# Editing a nanobody against Paenibacillus AhpD

The target is the alkyl hydroperoxide reductase AhpD from Paenibacillus.

Target sequence: MKLRLNYRTASLQVFQAMTNLQKASSDSSLDIVLQELIKIRVSQINGCAFCLDMHAKDLMKHGDYGNHIVLLNAWREAPIYTEEQRAALALAEAVTLISEQGVPEDVYAEARKHFDEKEFMELILAINTINSWNRIAISTGMFPGCFS

Starting nanobody, numbered sequentially along the chain: QVQLQESGGGLVQPGGSLRLSCAASGFPVILYIMGWFRQAPGKEREFVAASNVLGKTTNYADSVKGRFTISTDNAKNTVYLQMNSLNSGDTAVYYCAAHDALRFRLTNPEFYDYWGQGTQVTVSS

Predicted starting complex, target first:
Amino acid sequence: MKLRLNYRTASLQVFQAMTNLQKASSDSSLDIVLQELIKIRVSQINGCAFCLDMHAKDLMKHGDYGNHIVLLNAWREAPIYTEEQRAALALAEAVTLISEQGVPEDVYAEARKHFDEKEFMELILAINTINSWNRIAISTGMFPGCFS
Amino acid sequence: QVQLQESGGGLVQPGGSLRLSCAASGFPVILYIMGWFRQAPGKEREFVAASNVLGKTTNYADSVKGRFTISTDNAKNTVYLQMNSLNSGDTAVYYCAAHDALRFRLTNPEFYDYWGQGTQVTVSS
Repeated sequence: MKLRLNYRTASLQVFQAMTNLQKASSDSSLDIVLQELIKIRVSQINGCAFCLDMHAKDLMKHGDYGNHIVLLNAWREAPIYTEEQRAALALAEAVTLISEQGVPEDVYAEARKHFDEKEFMELILAINTINSWNRIAISTGMFPGCFS
Repeated sequence: QVQLQESGGGLVQPGGSLRLSCAASGFPVILYIMGWFRQAPGKEREFVAASNVLGKTTNYADSVKGRFTISTDNAKNTVYLQMNSLNSGDTAVYYCAAHDALRFRLTNPEFYDYWGQGTQVTVSS
């Protein structure tokens, strides 16, 4: 496979903007395992192989999360996820597919049971950031190992 | 092939200074998170400092804040660690490390993909 466009070198300004966005997202009070679950789920929805490979590996660095990864596409049917994780995953799906139904009130309300106003905005930033990476990766033809 | 090569370690008296260098090849340092870690005998590798030029970000472990400064020379593709006011607690092997900015995780060594061989710093009393 061949990279369509190297986003890192095509525009340093774009690279700088994405770096700053990622820095803001990484300066989060949210649990790291939760952040990786969001990144994996959003990448599944958008079909981003580069981001799926990266974040599945990153999640595994925090423990034996193989079953979490395998079941994530069907998280509603899997009891392995905490109520906090379920609320965040529902929000991540709604925000990713925002043109379909916006963010339904029951999704918002369930998220607010677990996340205060500051944390909720951190969730929105995390979801936006991974969606933005997915869009860059897919648009420029990135694949696992393309920068190796 | 990505490679990191540290230099500048040595023996120094308490209160003294050293500057460590990390020459990188195979990637431009300005695109990566560049970090310094250290490991004393029998201890785990610990975070010292990290920076990313494009993200205009620096971070230091509390134990080194105000004494150590990380910097970058883009023309030489080299990262430096200026260490001032050294004390015996700073004795360790110092490692340069790198990972891409997509993760932007500064302090956890598990996110760093590339590592140098290390350079010894010894602060003798």

Every structure and binding outcome described here is a computational prediction, not a measurement.

## E110Y

The starting nanobody is our first reference, and its CDR3 residue Glu110 makes a backbone hydrogen bond to the target's Lys61. For binding, E110Y is predicted to be neutral. Tyr110 keeps that bond and lies against the lysine, while the binder's Ala101 picks up the target's Thr19. A backbone bond needs no particular side chain, which may explain the tolerance. The reference keeps Glu110.

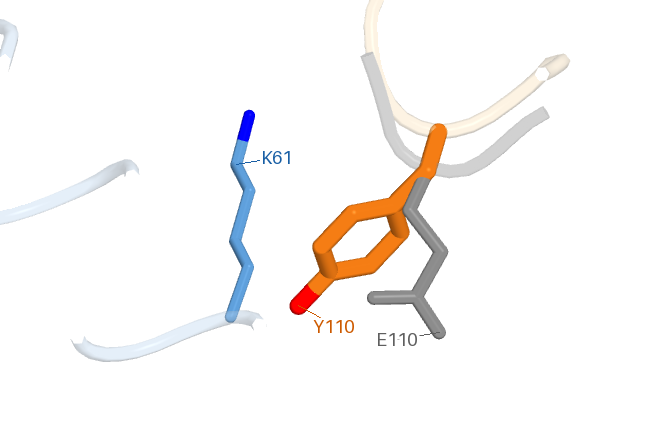
E110Y beside the target's Lys61, with the old side chain gray, the new one orange and target residues blue. These views use one predicted model apiece and draw its polar contacts as dashes; the discussion ignores those that don't recur across predictions.

## L102N

Leu102, in CDR3, sits against the target's Phe50, Met54 and Trp133. The prediction classes L102N as affinity-reducing. The complex can no longer be modelled reliably, probably because a polar amide sheds its water for little return on such a greasy patch. Leucine stays.

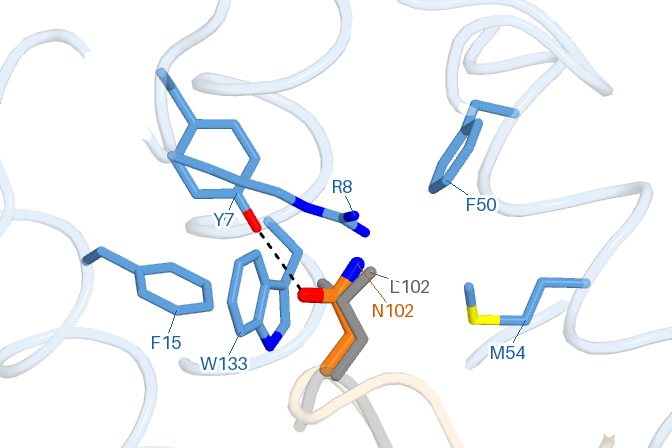
L102N with the target's Phe50, Met54 and Trp133.

## G55Q and F104Q

Gly55 in CDR2 only grazes the target's Gln16, Thr19, Asn20 and Lys23, while Phe104 in CDR3 rests on its Thr19, Gln22 and Lys23. Under G55Q and F104Q, predicted binding is severely impaired. No convincing binding mode emerges, and both edits are dropped. Losing the ring's broad contact is a plausible cause, but the two effects cannot be separated.

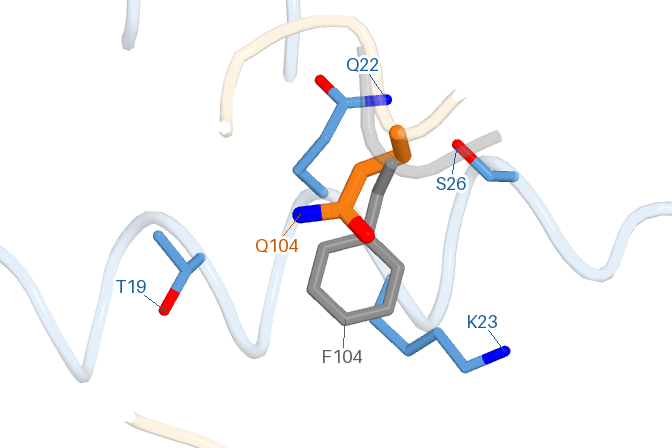
F104Q with the target's Thr19, Gln22, Lys23 and Ser26.

## G55I

G55I changes only that glycine, which skims the target's helix from Gln16 to Lys23. The model suggests that it leaves affinity higher than before. Ile55 contacts the target's Thr19, Asn20 and Lys23, although the binder's Leu102 loses touch with the target's Phe50. A compact branched side chain seems to fill space that glycine left empty. This design becomes the reference.

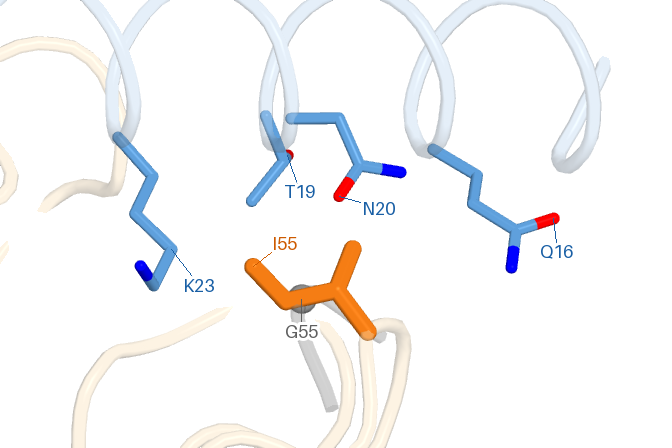
G55I with the target's Gln16, Thr19, Asn20 and Lys23.

## Y32R and F111L

Tyr32 in CDR1 hydrogen-bonds to the target's Arg8, and Phe111 in CDR3 touches its Ile32, Asp58 and His62. Once Y32R and F111L are in the sequence, affinity is expected to be much lower. The binder's placement becomes uncertain. Arginine could repel the target's Arg8, and leucine offers less surface than phenylalanine, so either may contribute. Neither is kept.

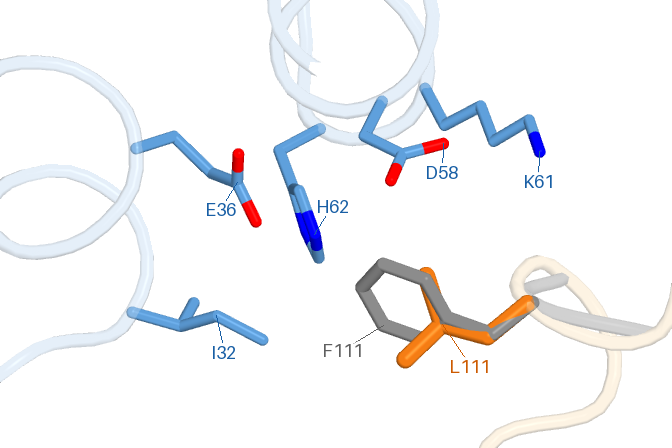
F111L laid onto the earlier design's pose, with the target's Ile32, Asp58 and His62.

## I55F and D100L

The binder's Ile55 lies against the target's Thr19, Asn20 and Lys23, and Asp100 in CDR3 forms a salt bridge with the target's Arg8. With I55F and D100L, the binder's predicted hold loosens sharply. There is no dependable structure to inspect. Leucine cannot make the salt bridge and phenylalanine may crowd the helix, but the blame cannot be divided. The reference stands.

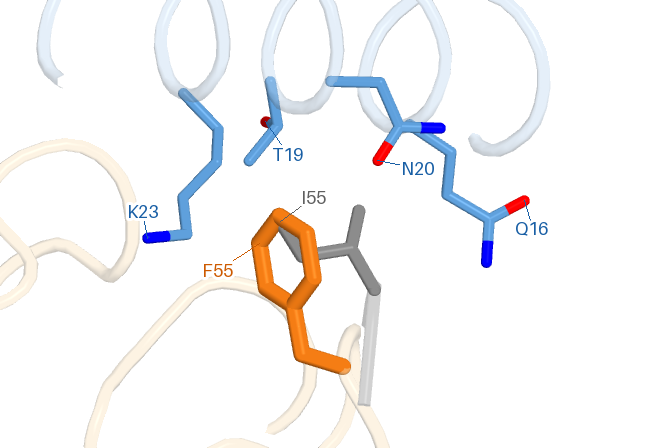
I55F with the target's Gln16, Thr19, Asn20 and Lys23.

## D100Y and L102Y

The binder's Asp100 pairs with the target's Arg8; Leu102 touches the target's Met54 and Trp133 and bonds through its backbone to Gln22. For binding, D100Y with L102Y is predicted to be detrimental.

Tyr100 hydrogen-bonds to the target's Arg8 and contacts both it and Phe147, while Tyr102 meets Gln22, Met54 and Trp133. The binder's Arg105 gains a salt bridge to the target's Glu36, but Arg103, Phe104 and Arg105 all lose their hydrogen bonds to the target's Ser26. The two rings may shift the loop at a cost the new contacts cannot repay. Both are set aside.

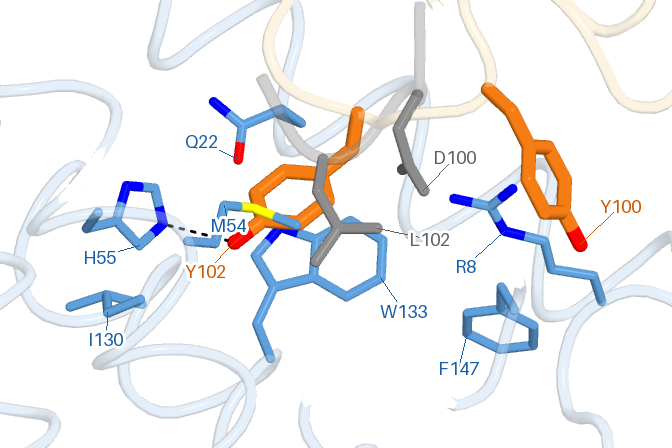
D100Y and L102Y with the target's Arg8, Gln22, Met54, Trp133 and Phe147.

## Y32R and D100F

The binder's Tyr32 and Asp100 both engage the target's Arg8, by hydrogen bond and salt bridge respectively. Y32R with D100F is computed to be strongly affinity-reducing. The model cannot settle on a complex. The pair removes both polar partners of Arg8 and brings a positive charge nearby, a likely if unproven explanation. Neither edit carries forward.

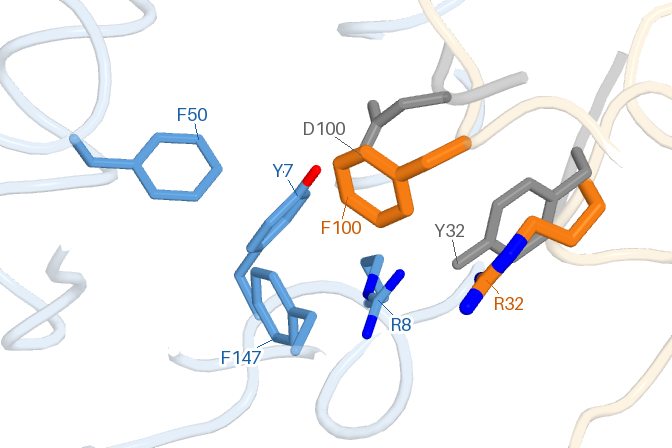
Y32R and D100F with the target's Tyr7, Arg8, Phe50 and Phe147.

## L102M

The reference's Leu102 contacts the target's Met54 and Trp133, with a backbone bond to Gln22. Under L102M, predicted binding is improved. Met102 lacks that bond but reaches the target's Phe50 as well as Met54 and Trp133, and the binder's Asp100 now also touches Met54. Methionine is nonpolar, unlike asparagine, and longer and more flexible than leucine, which probably lets it cover the patch better. This is the new reference.

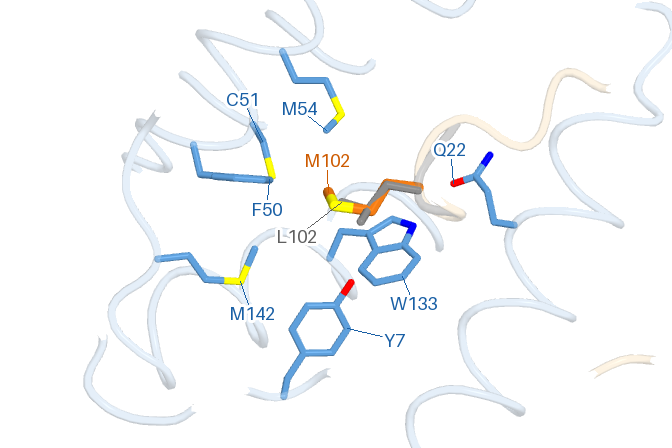
L102M with the target's Gln22, Phe50, Met54 and Trp133.

## F111R

The binder's Phe111 rests against the target's Asp58 and His62. The model suggests that F111R leaves affinity lower than before. Arg111 forms salt bridges with the target's Glu36 and Asp58 and a hydrogen bond to His62, while the binder's Asp100 loses the target's Met54. These contacts do not readily explain the decline; perhaps the charge pairs fail to repay desolvation and the lost ring. Phenylalanine stays.

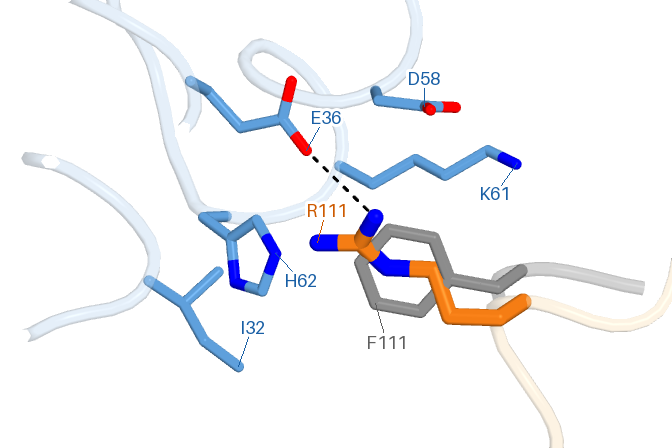
F111R with the target's Glu36, Asp58 and His62.

## L54Y

Leu54 in CDR2 touches the target's Phe15 and Gln16, and its backbone hydrogen-bonds to Gln16. Once L54Y is in place, affinity is expected to be lower. Tyr54 keeps the bond and Phe15, but trades side-chain contact with Gln16 for the target's Leu12. The binder's Ile55 also loses the target's Lys23, and Asp100 loses Met54, suggesting that the larger ring unseats other parts of the interface. Leucine is retained.

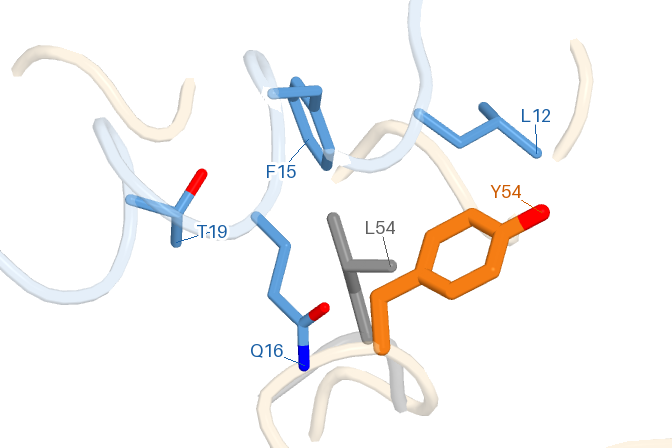
L54Y with the target's Leu12, Phe15, Gln16 and Thr19.

## I55T

The reference's Ile55 now spans the target's Gln16, Thr19, Asn20 and Lys23. With I55T, the predicted hold on the target is essentially unchanged. Thr55 keeps all but Gln16, and the binder's Ala101 loses the target's Phe15. Threonine shares isoleucine's branched beta carbon, so shape may matter more here than hydrophobicity. The reference keeps isoleucine.

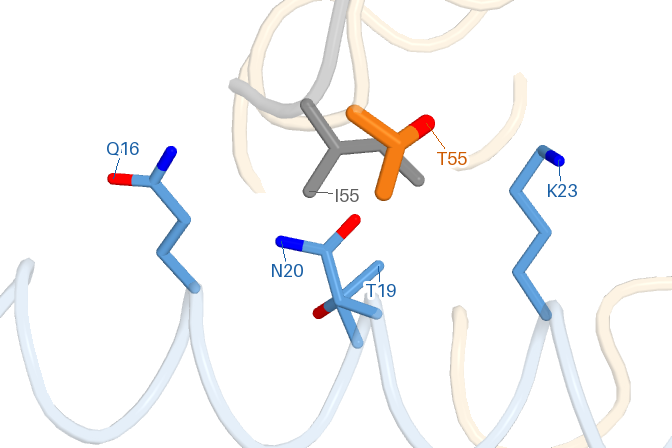
I55T with the target's Gln16, Thr19, Asn20 and Lys23.

## M102K and R105L

The binder's Met102 covers the target's Phe50, Met54 and Trp133. Arg105, also in CDR3, hydrogen-bonds to the target's Gln35 and the backbone of Ser26, and sits near the like-charged Lys39. For binding, M102K with R105L is predicted to be highly detrimental. No trustworthy arrangement is found. A charge on the hydrophobic patch and the loss of arginine's hydrogen bonds could each be costly. Both edits are discarded.

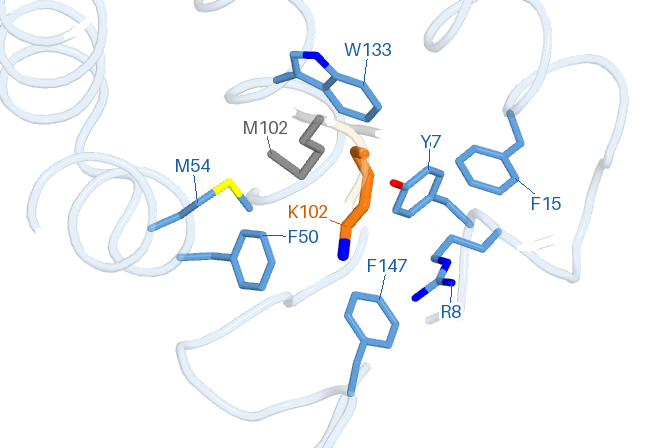
M102K with the target's Phe50, Met54 and Trp133.

## I55M

The binder's Ile55 again starts against the target's Gln16, Thr19, Asn20 and Lys23. The prediction puts I55M in the affinity-reducing class. Met55 retains only Thr19 and Asn20, while the binder's Leu54 loses side-chain contact with the target's Gln16 and Ala101 loses Phe15. Since threonine is tolerated, the likely shortcoming is methionine's long, unbranched shape. Isoleucine stays.

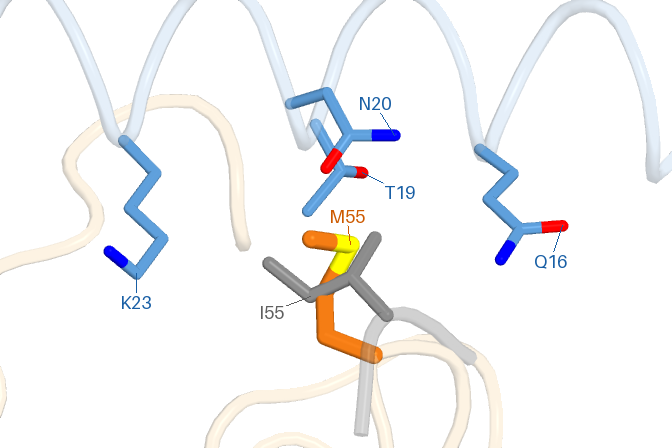
I55M with the target's Gln16, Thr19, Asn20 and Lys23.

## L31F and A101P

Leu31 in CDR1 touches the target's Arg8 and Phe15, and Ala101 in CDR3 touches its Phe15 and Thr19. Under L31F and A101P, predicted binding is greatly improved. Phe31 extends the contact to the target's Thr9, Pro101 rests on Phe15, and the binder's Arg103 no longer sits close to the target's like-charged Lys61. The ring may cover more surface and proline may stiffen CDR3, but neither edit is tested alone. Both enter the reference.

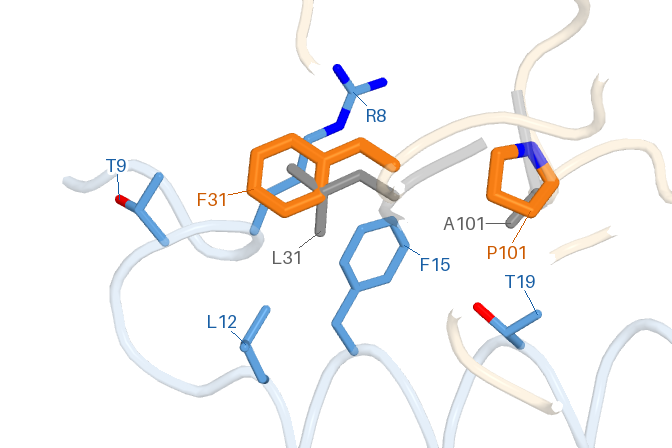
L31F and A101P with the target's Arg8, Thr9, Phe15 and Thr19.

## T57D and H99Q

Thr57 in CDR2 lies against the target's Lys23, while His99 in CDR3 has no persistent target contact. The model suggests that T57D with H99Q leaves affinity higher than before. Asp57 keeps the contact and adds a salt bridge to Lys23, Gln99 remains off the target, and the binder's Arg105 loses its packing against the target's Ser26. The charge pair is the obvious explanation, though an indirect effect of Gln99 cannot be excluded. Both edits are kept.

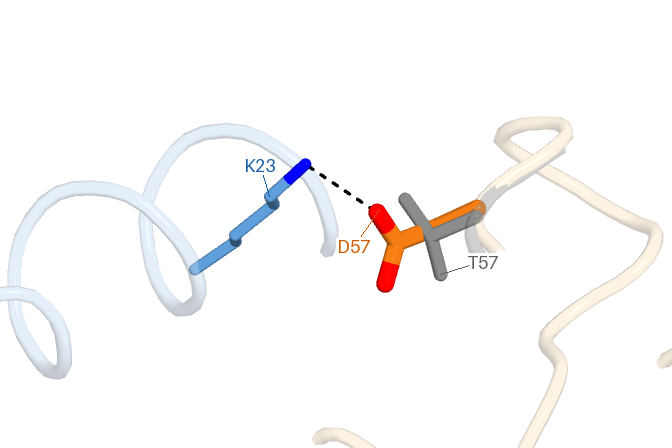
T57D with the target's Lys23.

## The resulting design

This last reference is the best design overall, carrying L31F, G55I, T57D, H99Q, A101P and L102M. Its interface is modelled with confidence, and its predicted binding is far better than the starting nanobody's.

Final sequence: QVQLQESGGGLVQPGGSLRLSCAASGFPVIFYIMGWFRQAPGKEREFVAASNVLIKDTNYADSVKGRFTISTDNAKNTVYLQMNSLNSGDTAVYYCAAQDPMRFRLTNPEFYDYWGQGTQVTVSS

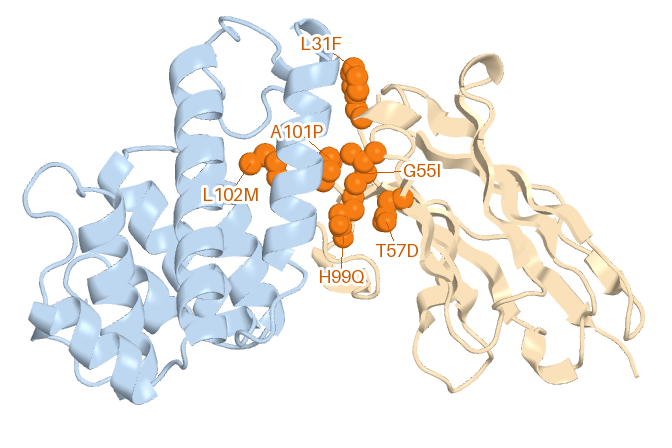
The whole final complex, with the target pale blue, the binder pale orange and side chains that differ from the start as orange spheres.

## What this target wants

The predictions favor a flexible, nonpolar side chain at binder position 102, with methionine the best tried against the target's Phe50, Met54 and Trp133. Along the target's helix from Phe15 to Lys23, they favor leucine at binder position 54 and a compact, beta-branched residue at 55. Phe31 with Pro101, and Asp57 with Gln99, are favored as pairs, with Asp57 complementing the target's Lys23.

The best models also keep the binder's Tyr32 and Asp100 on the target's Arg8, Phe104 across Thr19, Gln22 and Lys23, and Arg105 bonded to Gln35, although these binder residues are only ever edited alongside others. On the target's Asp58 they place the binder's Phe111 and a salt bridge from Arg103, which is never varied. Binder position 110 accepts glutamate or tyrosine.

The predictions argue against asparagine at 102, tyrosine at 54, methionine at 55 and arginine at 111, and, less directly, against removing the polar partners of the target's Arg8. They do not reliably reward extra salt bridges, so a new charge pair needs weighing against the packing it replaces.